Interviewer: The target is a DUF1573 domain-containing protein from Pedobacter, possibly a single domain of it: MKNKFIYFALLSLIYYSCKPIRKPILNVNHLVYDFKSIGKQDSVAGEFLIRNSGNDDLIIENIAPSCSCTIIGFEKKAIPPGKSALVKFVYKPVPAYDTGKVLKEIVLQANTEERLYVLKIIGSVY

The starting nanobody, numbered sequentially along its chain, is: EVQLVESGGGLVQAGESLRLSCAASGSISRFPVTGWYRQPPGKQREGVAAILSNGKTIYAESVKGRFAISKANAKNTVYLQMNSLRPEDTAVYYCKVWGEEDSYWGQGTQVTVSS

Here is the predicted structure of the unmutated complex.
Amino acid sequence: MKNKFIYFALLSLIYYSCKPIRKPILNVNHLVYDFKSIGKQDSVAGEFLIRNSGNDDLIIENIAPSCSCTIIGFEKKAIPPGKSALVKFVYKPVPAYDTGKVLKEIVLQANTEERLYVLKIIGSVY
Amino acid sequence: EVQLVESGGGLVQAGESLRLSCAASGSISRFPVTGWYRQPPGKQREGVAAILSNGKTIYAESVKGRFAISKANAKNTVYLQMNSLRPEDTAVYYCKVWGEEDSYWGQGTQVTVSS
């Protein structure tokens, strides 16, 4: 009888101390995609790998490019713990504006504590 | 190297407004994305708003429609207009800028919203 109360109290302490905080964690393989150099009539296709290293579903709530010159492909689904998704893009220079060094942004808004993530596409346009 | 100094925080009643400012020591046009984060008491820092190089804005869902981010390049300043404040908006608010390879944080300004 005495051992049952001790085990119950110990199990309760272990249970409370082992209760994980449930949160998604967003990891990106690269924050910067460097296409090096392209001509004004070329285009660049690339991708960023998003991984959920947390213990709750990762949701990308919003995704926006800084320019209509960048087309984003992303399937809007929850990313379960340990799973990944691709943010695909195609960048096509705007000849009137894109000459020399360029920087284009993709901003992600996620249900993580960090919430905002900036992905960058850089290079030179000749 | 850039330094960011936030100001405009304080104690207000629920439903009131505050305008935060973030003054930069260098030109903010070098930073194509600028934004605001906040750290509520006992919680991790969370993103609140961002403004992109083309002027597009992004907001956390909890502040959308109440907060407005803007920047004035001539003044090297980023603003956060906070309307209809709620007690849950209580936090230290931080300015952040994203450069080509680096990002920089401000030191923070306290916002306290009492009911």

Designer: Every structure and binding outcome here is predicted by computation rather than measured.

Interviewer: The first candidate is Val33Pro/Tyr59Leu/Lys96Ser. What do those binder residues touch?

Designer: Val33 in CDR1 packs against target Glu105 and Val118, the backbone of Tyr59 in CDR2 hydrogen-bonds to target Gln109, and Lys96 in CDR3 forms a salt bridge with target Glu114. The candidate greatly underperforms the starting design in silico and has no reliable docked position. Losing the charge pair or constraining the backbone with proline could each contribute.

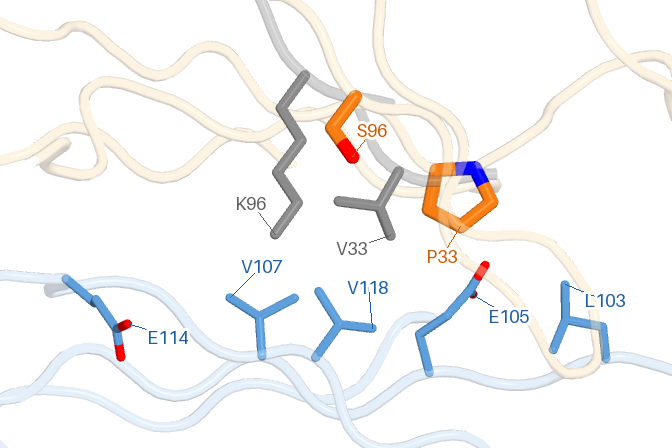
Val33Pro and Lys96Ser near target Leu103, Glu105, Glu114 and Val118, with old side chains gray, new ones orange and target residues blue. The close-ups each come from a single predicted structure, whose polar contacts are dashed; only those that persist from model to model count as bonds in the text.

Interviewer: What about Leu52Ala/Tyr59Trp, both in CDR2?

Designer: Leu52 rests on target Ser66 and Val107, while Tyr59 makes that backbone bond. The pair is predicted to bind more weakly. Trp59 spreads over target Val107, Leu108, Gln109 and Leu116, but Ala52 reaches only Ser66, and the binder's framework loses contacts with target Glu114 and Arg115. The new packing apparently fails to offset the losses.

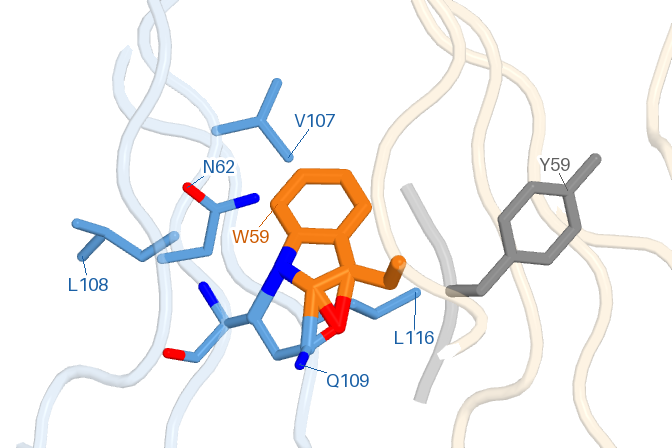
Tyr59Trp with target Val107, Leu108, Gln109 and Leu116.

Interviewer: And Trp98Tyr in CDR3?

Designer: Trp98 lies against target Val118. With tyrosine, predicted binding is far weaker and the placement becomes uncertain. This hydrophobic spot may need tryptophan's broader ring system.

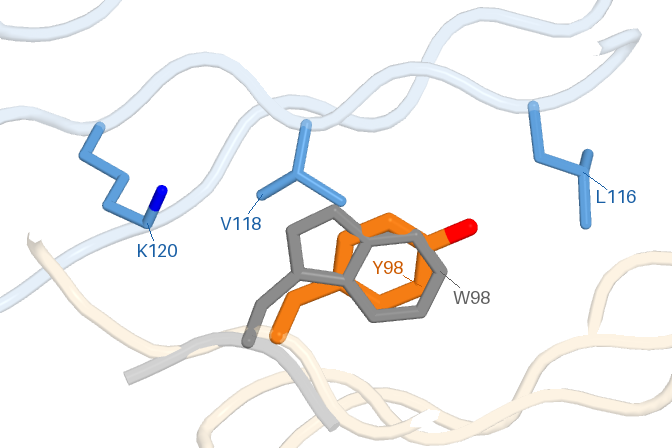
Trp98Tyr beside target Leu116, Val118 and Lys120.

Interviewer: How does Lys56Ala fare?

Designer: Lys56 in CDR2 only grazes target Pro65. The mutant underperforms in silico, without a dependable binding position. So faint a contact does not explain the result.

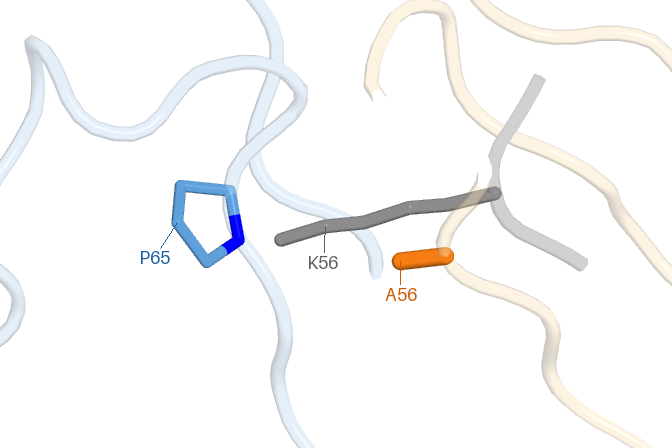
Lys56Ala near target Pro65.

Interviewer: What happens with Leu52Val?

Designer: This shortens the side chain covering target Ser66 and Val107, and it is predicted to bind more weakly. Val52 still touches both. Binder Ile58 gains target Ala64, while binder Ala60 leaves target Arg115, so the shorter branch may make the nanobody sit differently.

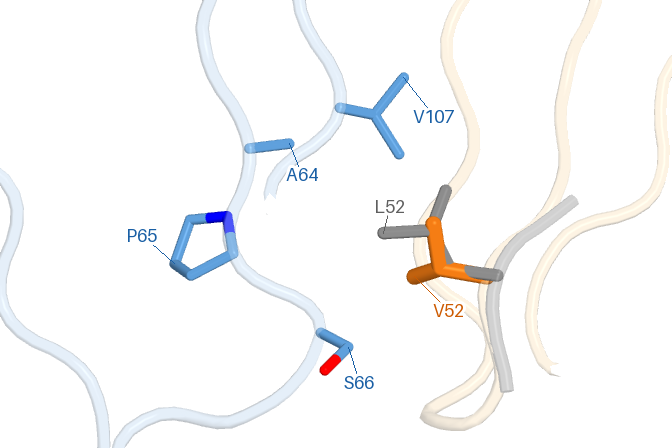
Leu52Val among target Ala64, Pro65, Ser66 and Val107.

Interviewer: Next door in CDR2, what about Ser53Arg?

Designer: Ser53 hydrogen-bonds to target Glu105. Arginine underperforms in silico, and no convincing complex emerges. A positive charge might seem to suit glutamate, but such a long side chain may not fit here.

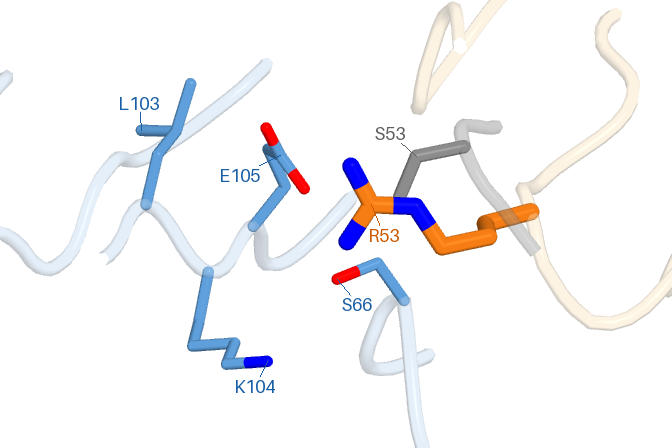
Ser53Arg with target Ser66, Leu103, Lys104 and Glu105.

Interviewer: Does Glu101Asp change anything?

Designer: Binder Glu101 in CDR3 just brushes target Lys120. Predicted binding is about the same, so the starting design remains the running best. Asp101 makes no lasting contact, suggesting that this position contributes little.

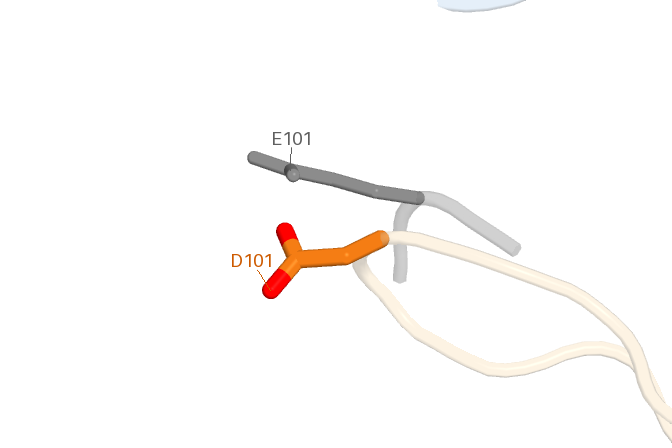
Glu101Asp, with no target residue close enough to be drawn.

Interviewer: Now take Leu52Asn/Ser53Asp/Gly99Trp.

Designer: Leu52 covers target Ser66 and Val107, Ser53 bonds to target Glu105, and the backbone of Gly99 in CDR3 bonds to target Lys120. This candidate is predicted to bind far more weakly and cannot be placed with confidence. A polar group against valine, an acid beside glutamate and tryptophan's bulk are all plausible causes, and they cannot be separated.

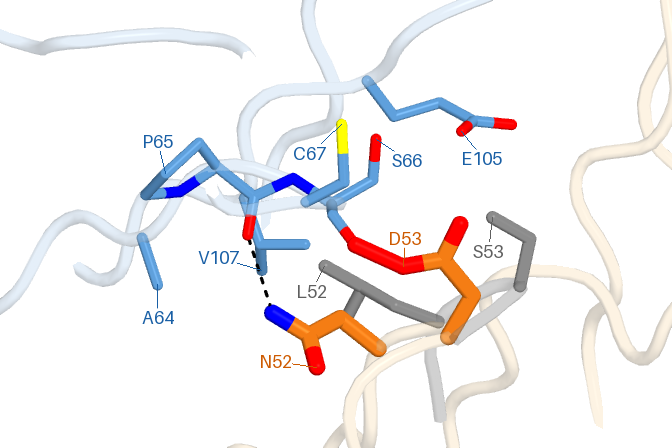
Leu52Asn and Ser53Asp near target Ser66, Glu105 and Val107.

Interviewer: How about Ile58Tyr/Tyr59Asn/Glu100Phe?

Designer: Ile58 in CDR2 packs against target Val107 and Gln109. Tyr59 and CDR3's Glu100 use their backbones to bond to target Gln109 and Lys120, respectively. In silico, the combination underperforms by a wide margin, with its docking unresolved. Tyrosine may crowd the space that isoleucine fills, though any of the mutations could be responsible.

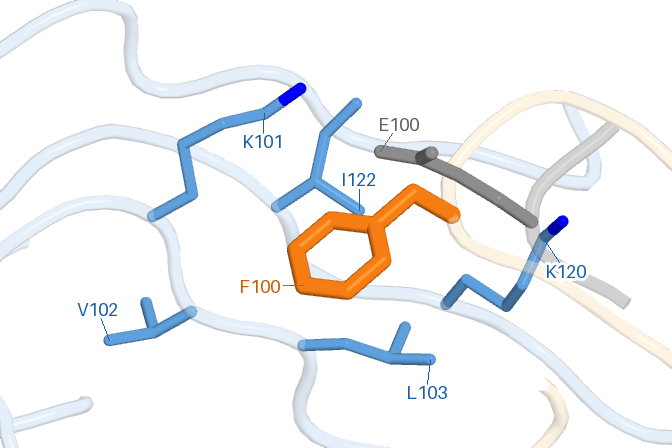
Glu100Phe with target Lys101, Val102, Leu103, Lys120 and Ile122.

Interviewer: And Ala50Asp/Asn54Asp/Tyr59Met, all in CDR2?

Designer: Ala50 lightly touches target Leu116, Asn54 packs on target Ser66 and hydrogen-bonds to its backbone, and Tyr59 bonds to target Gln109. Predicted binding is much weaker, with no trustworthy arrangement of the two chains. Burying a charge near leucine could be costly, and aspartate lacks asparagine's side-chain hydrogen-bond donor, but neither effect is isolated.

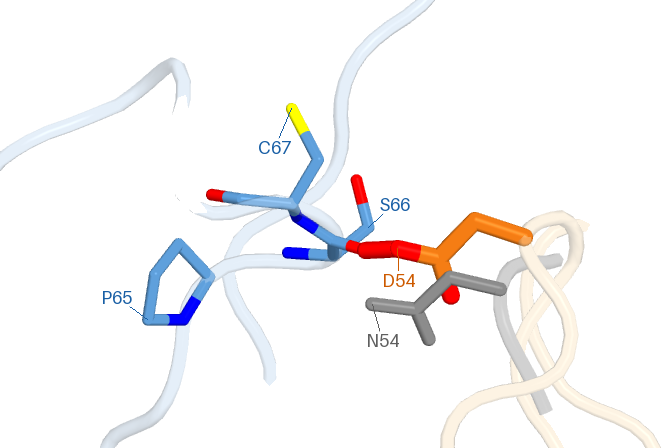
Asn54Asp beside target Pro65, Ser66 and Cys67.

Interviewer: What does Pro32His/Leu52Pro do?

Designer: Pro32 in CDR1 sits against target Leu103 and Glu105, and Leu52 against target Ser66 and Val107. The pair greatly underperforms in silico and finds no clear docking position. Histidine may be too bulky, or proline may distort CDR2 while removing leucine's reach.

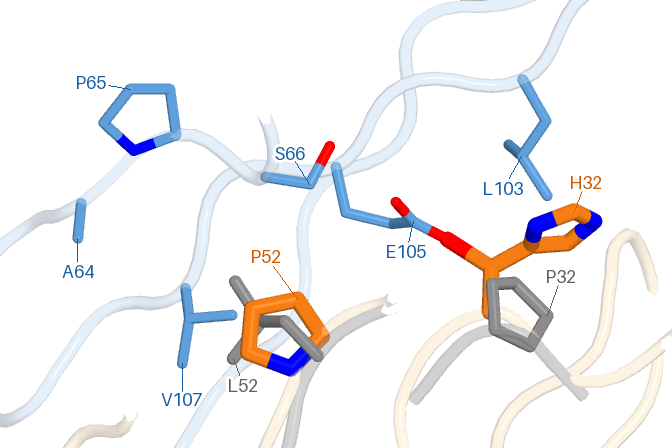
Leu52Pro and Pro32His near target Ser66, Leu103, Glu105 and Val107.

Interviewer: What about Ser53Pro/Gly99Thr?

Designer: Ser53 has its hydrogen bond to target Glu105, and Gly99 its backbone bond to target Lys120. This candidate is predicted to bind far more tightly and becomes the running best. Pro53 packs on target Ser66 instead, and Thr99 keeps the backbone bond. Elsewhere, binder Arg30 forms a salt bridge with target Glu105, binder Tyr37 packs on target Leu116, and binder Gly47 switches its backbone partner from target Glu114 to Glu113. Both mutations restrict backbone freedom and may hold the loops in a binding shape, but the credit cannot be divided.

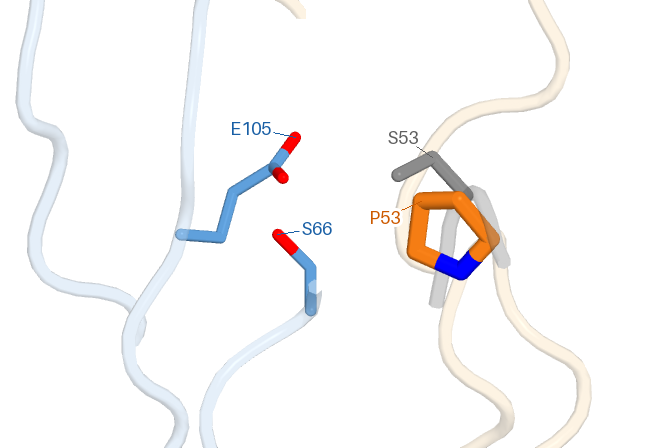
Ser53Pro with target Ser66 and Glu105.

Interviewer: With those carried forward, how does Tyr59Pro do?

Designer: Tyr59 still bonds through its backbone to target Gln109. Proline underperforms the running best in silico. That bond survives, but framework residues Tyr37 and Gly47 lose their hydrogen bonds to the backbone of target Leu116 and Glu113. Proline may disturb how the neighboring framework sits.

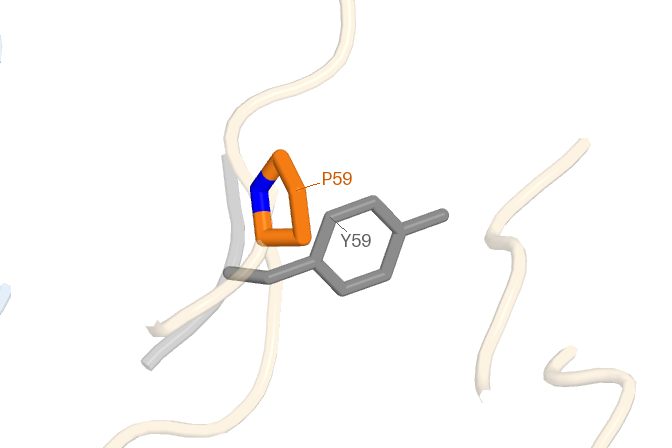
Tyr59Pro, with no target residue near enough to be shown.

Interviewer: And Glu100Tyr?

Designer: Glu100 now packs on target Leu103 as well as bonding to Lys120. The mutant is predicted to bind more tightly and takes over as the running best. Tyr100 keeps the backbone bond and lies against target Lys101, Val102 and Ile122. An aromatic ring probably suits these nonpolar side chains and lysine's hydrocarbon stem better than an acid does. Binder Gly47 regains its bond to target Glu114, though binder Tyr37 lets go of that residue and binder Gln44 leaves target Glu113.

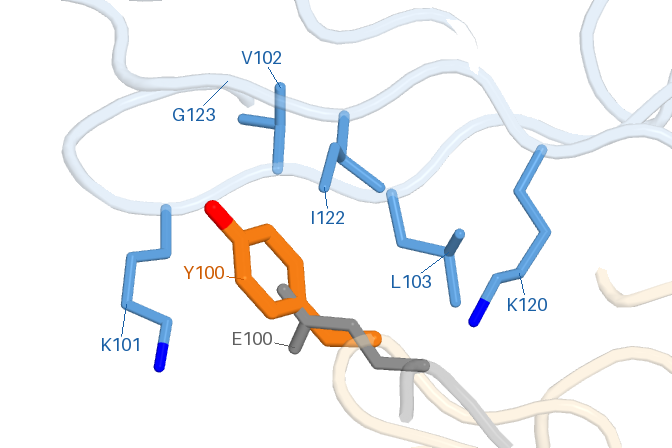
Glu100Tyr among target Lys101, Val102, Leu103, Lys120 and Ile122.

Interviewer: What happens with Lys56Ala/Trp98Tyr on this background?

Designer: Lys56 now rests on target Ala64, and Trp98 on target Val118. Together the mutations greatly underperform in silico. Ala56 has no stable contact, while Tyr98 still reaches Val118. Each also lowers predicted binding alone in the starting design, so both may contribute, and merely touching Val118 seems insufficient.

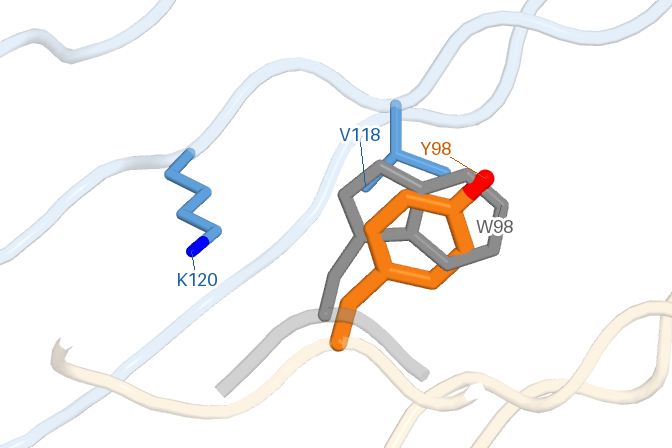
Trp98Tyr next to target Val118 and Lys120.

Interviewer: How about Arg30Ser in CDR1?

Designer: In the running best, Arg30 no longer holds a steady contact with the target. Predicted binding is essentially unchanged, and the mutation is not kept. Ser30 also stays clear, although binder Val33 gains a backbone hydrogen bond to target Glu105. The earlier salt bridge from Arg30 therefore looks dispensable.

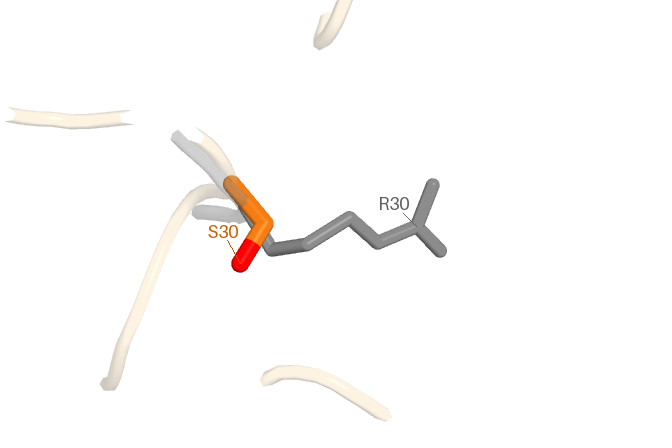
Arg30Ser, with no target residue within drawing range.

Interviewer: What about Phe31Ile/Pro32Gly/Ser103Asp?

Designer: Phe31 in CDR1 and the binder's Ser103 in CDR3 have no consistent contacts, and Pro32 now only skims target Glu105. The candidate outperforms in silico and is the new running best. Asp103 forms a salt bridge with target Lys120. Ile31 and Gly32 brush target Leu103, with Gly32 also grazing Glu105. Binder Val33 gains a backbone bond to Glu105 and packing on target Val118, and Trp98 packs on Lys120, while Tyr100 loses its backbone bond there. The charge pair is a plausible reason, but a reshaped CDR1 could matter too.

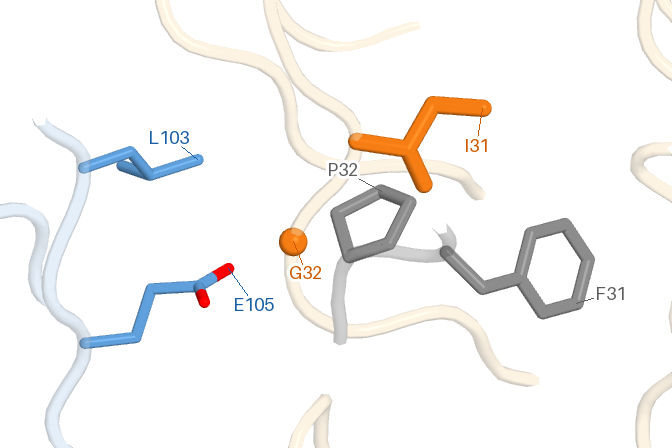
Pro32Gly and Phe31Ile near target Leu103 and Glu105.

Interviewer: And Pro53Ser/Lys56Ala/Tyr100Glu?

Designer: Pro53 packs on target Ser66, Lys56 on target Ala64, and Tyr100 on target Lys101, Val102, Ile122 and Gly123. The combination is predicted to bind more weakly. Ser53 makes only glancing contact with target Ser66 and Glu105, Ala56 loses its hold, and Glu100 retains just Ile122. Binder Leu52 picks up Ala64, apparently too little to compensate. The result agrees with the earlier candidates without singling out one mutation.

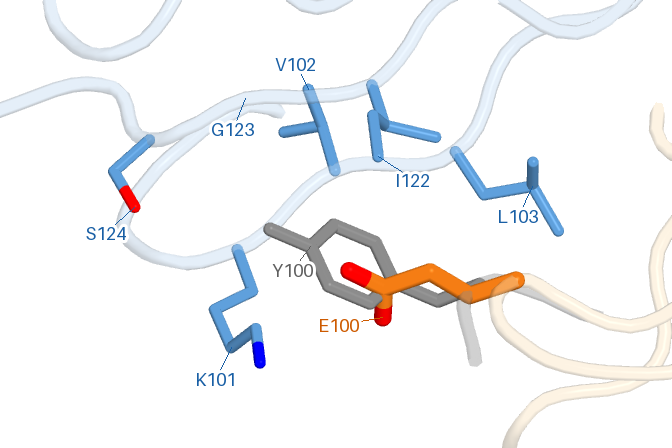
Tyr100Glu with target Lys101, Val102, Ile122 and Gly123.

Interviewer: Which design comes out best overall?

Designer: The one carrying Phe31Ile/Pro32Gly/Ser53Pro/Gly99Thr/Glu100Tyr/Ser103Asp. It is predicted to bind far more tightly than the starting design, with a confidently modelled interface. Its sequence is: EVQLVESGGGLVQAGESLRLSCAASGSISRIGVTGWYRQPPGKQREGVAAILPNGKTIYAESVKGRFAISKANAKNTVYLQMNSLRPEDTAVYYCKVWTYEDDYWGQGTQVTVSS

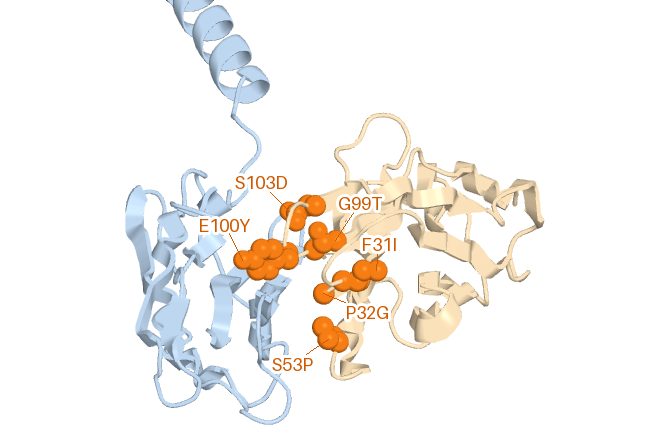
The whole final complex, with the target pale blue, the binder pale orange and side chains that differ from the start as orange spheres.

Interviewer: So what does this target want from a binder?

Designer: The predictions favor nonpolar packing on its strands, supported by backbone hydrogen bonds. In CDR3, that means tryptophan at 98 against target Val118 and Lys120, and tyrosine at 100 over target Lys101, Val102 and Ile122. Thr99 and Asp103 engage target Lys120 through a backbone bond and a salt bridge, though each is favored only as part of a combination.

In CDR2, they favor leucine at 52 across target Ser66 and Val107, and lysine rather than alanine at 56, by target Ala64. The best design also sets Pro53 and Asn54 against target Ser66, and Ile58 against target Val107 and Gln109. Backbone bonds involving binder Val33, Tyr37, Gly47 and Tyr59 tie it to target Glu105, Leu116, Glu114 and Gln109, respectively.

The predictions disfavor shrinking binder residues 52, 56 or 98, placing arginine at 53, or putting proline at 59. Candidates that add acids to CDR2 also fare poorly, though always alongside other mutations. Binder positions 30 and 101 appear tolerant of the substitutions tried.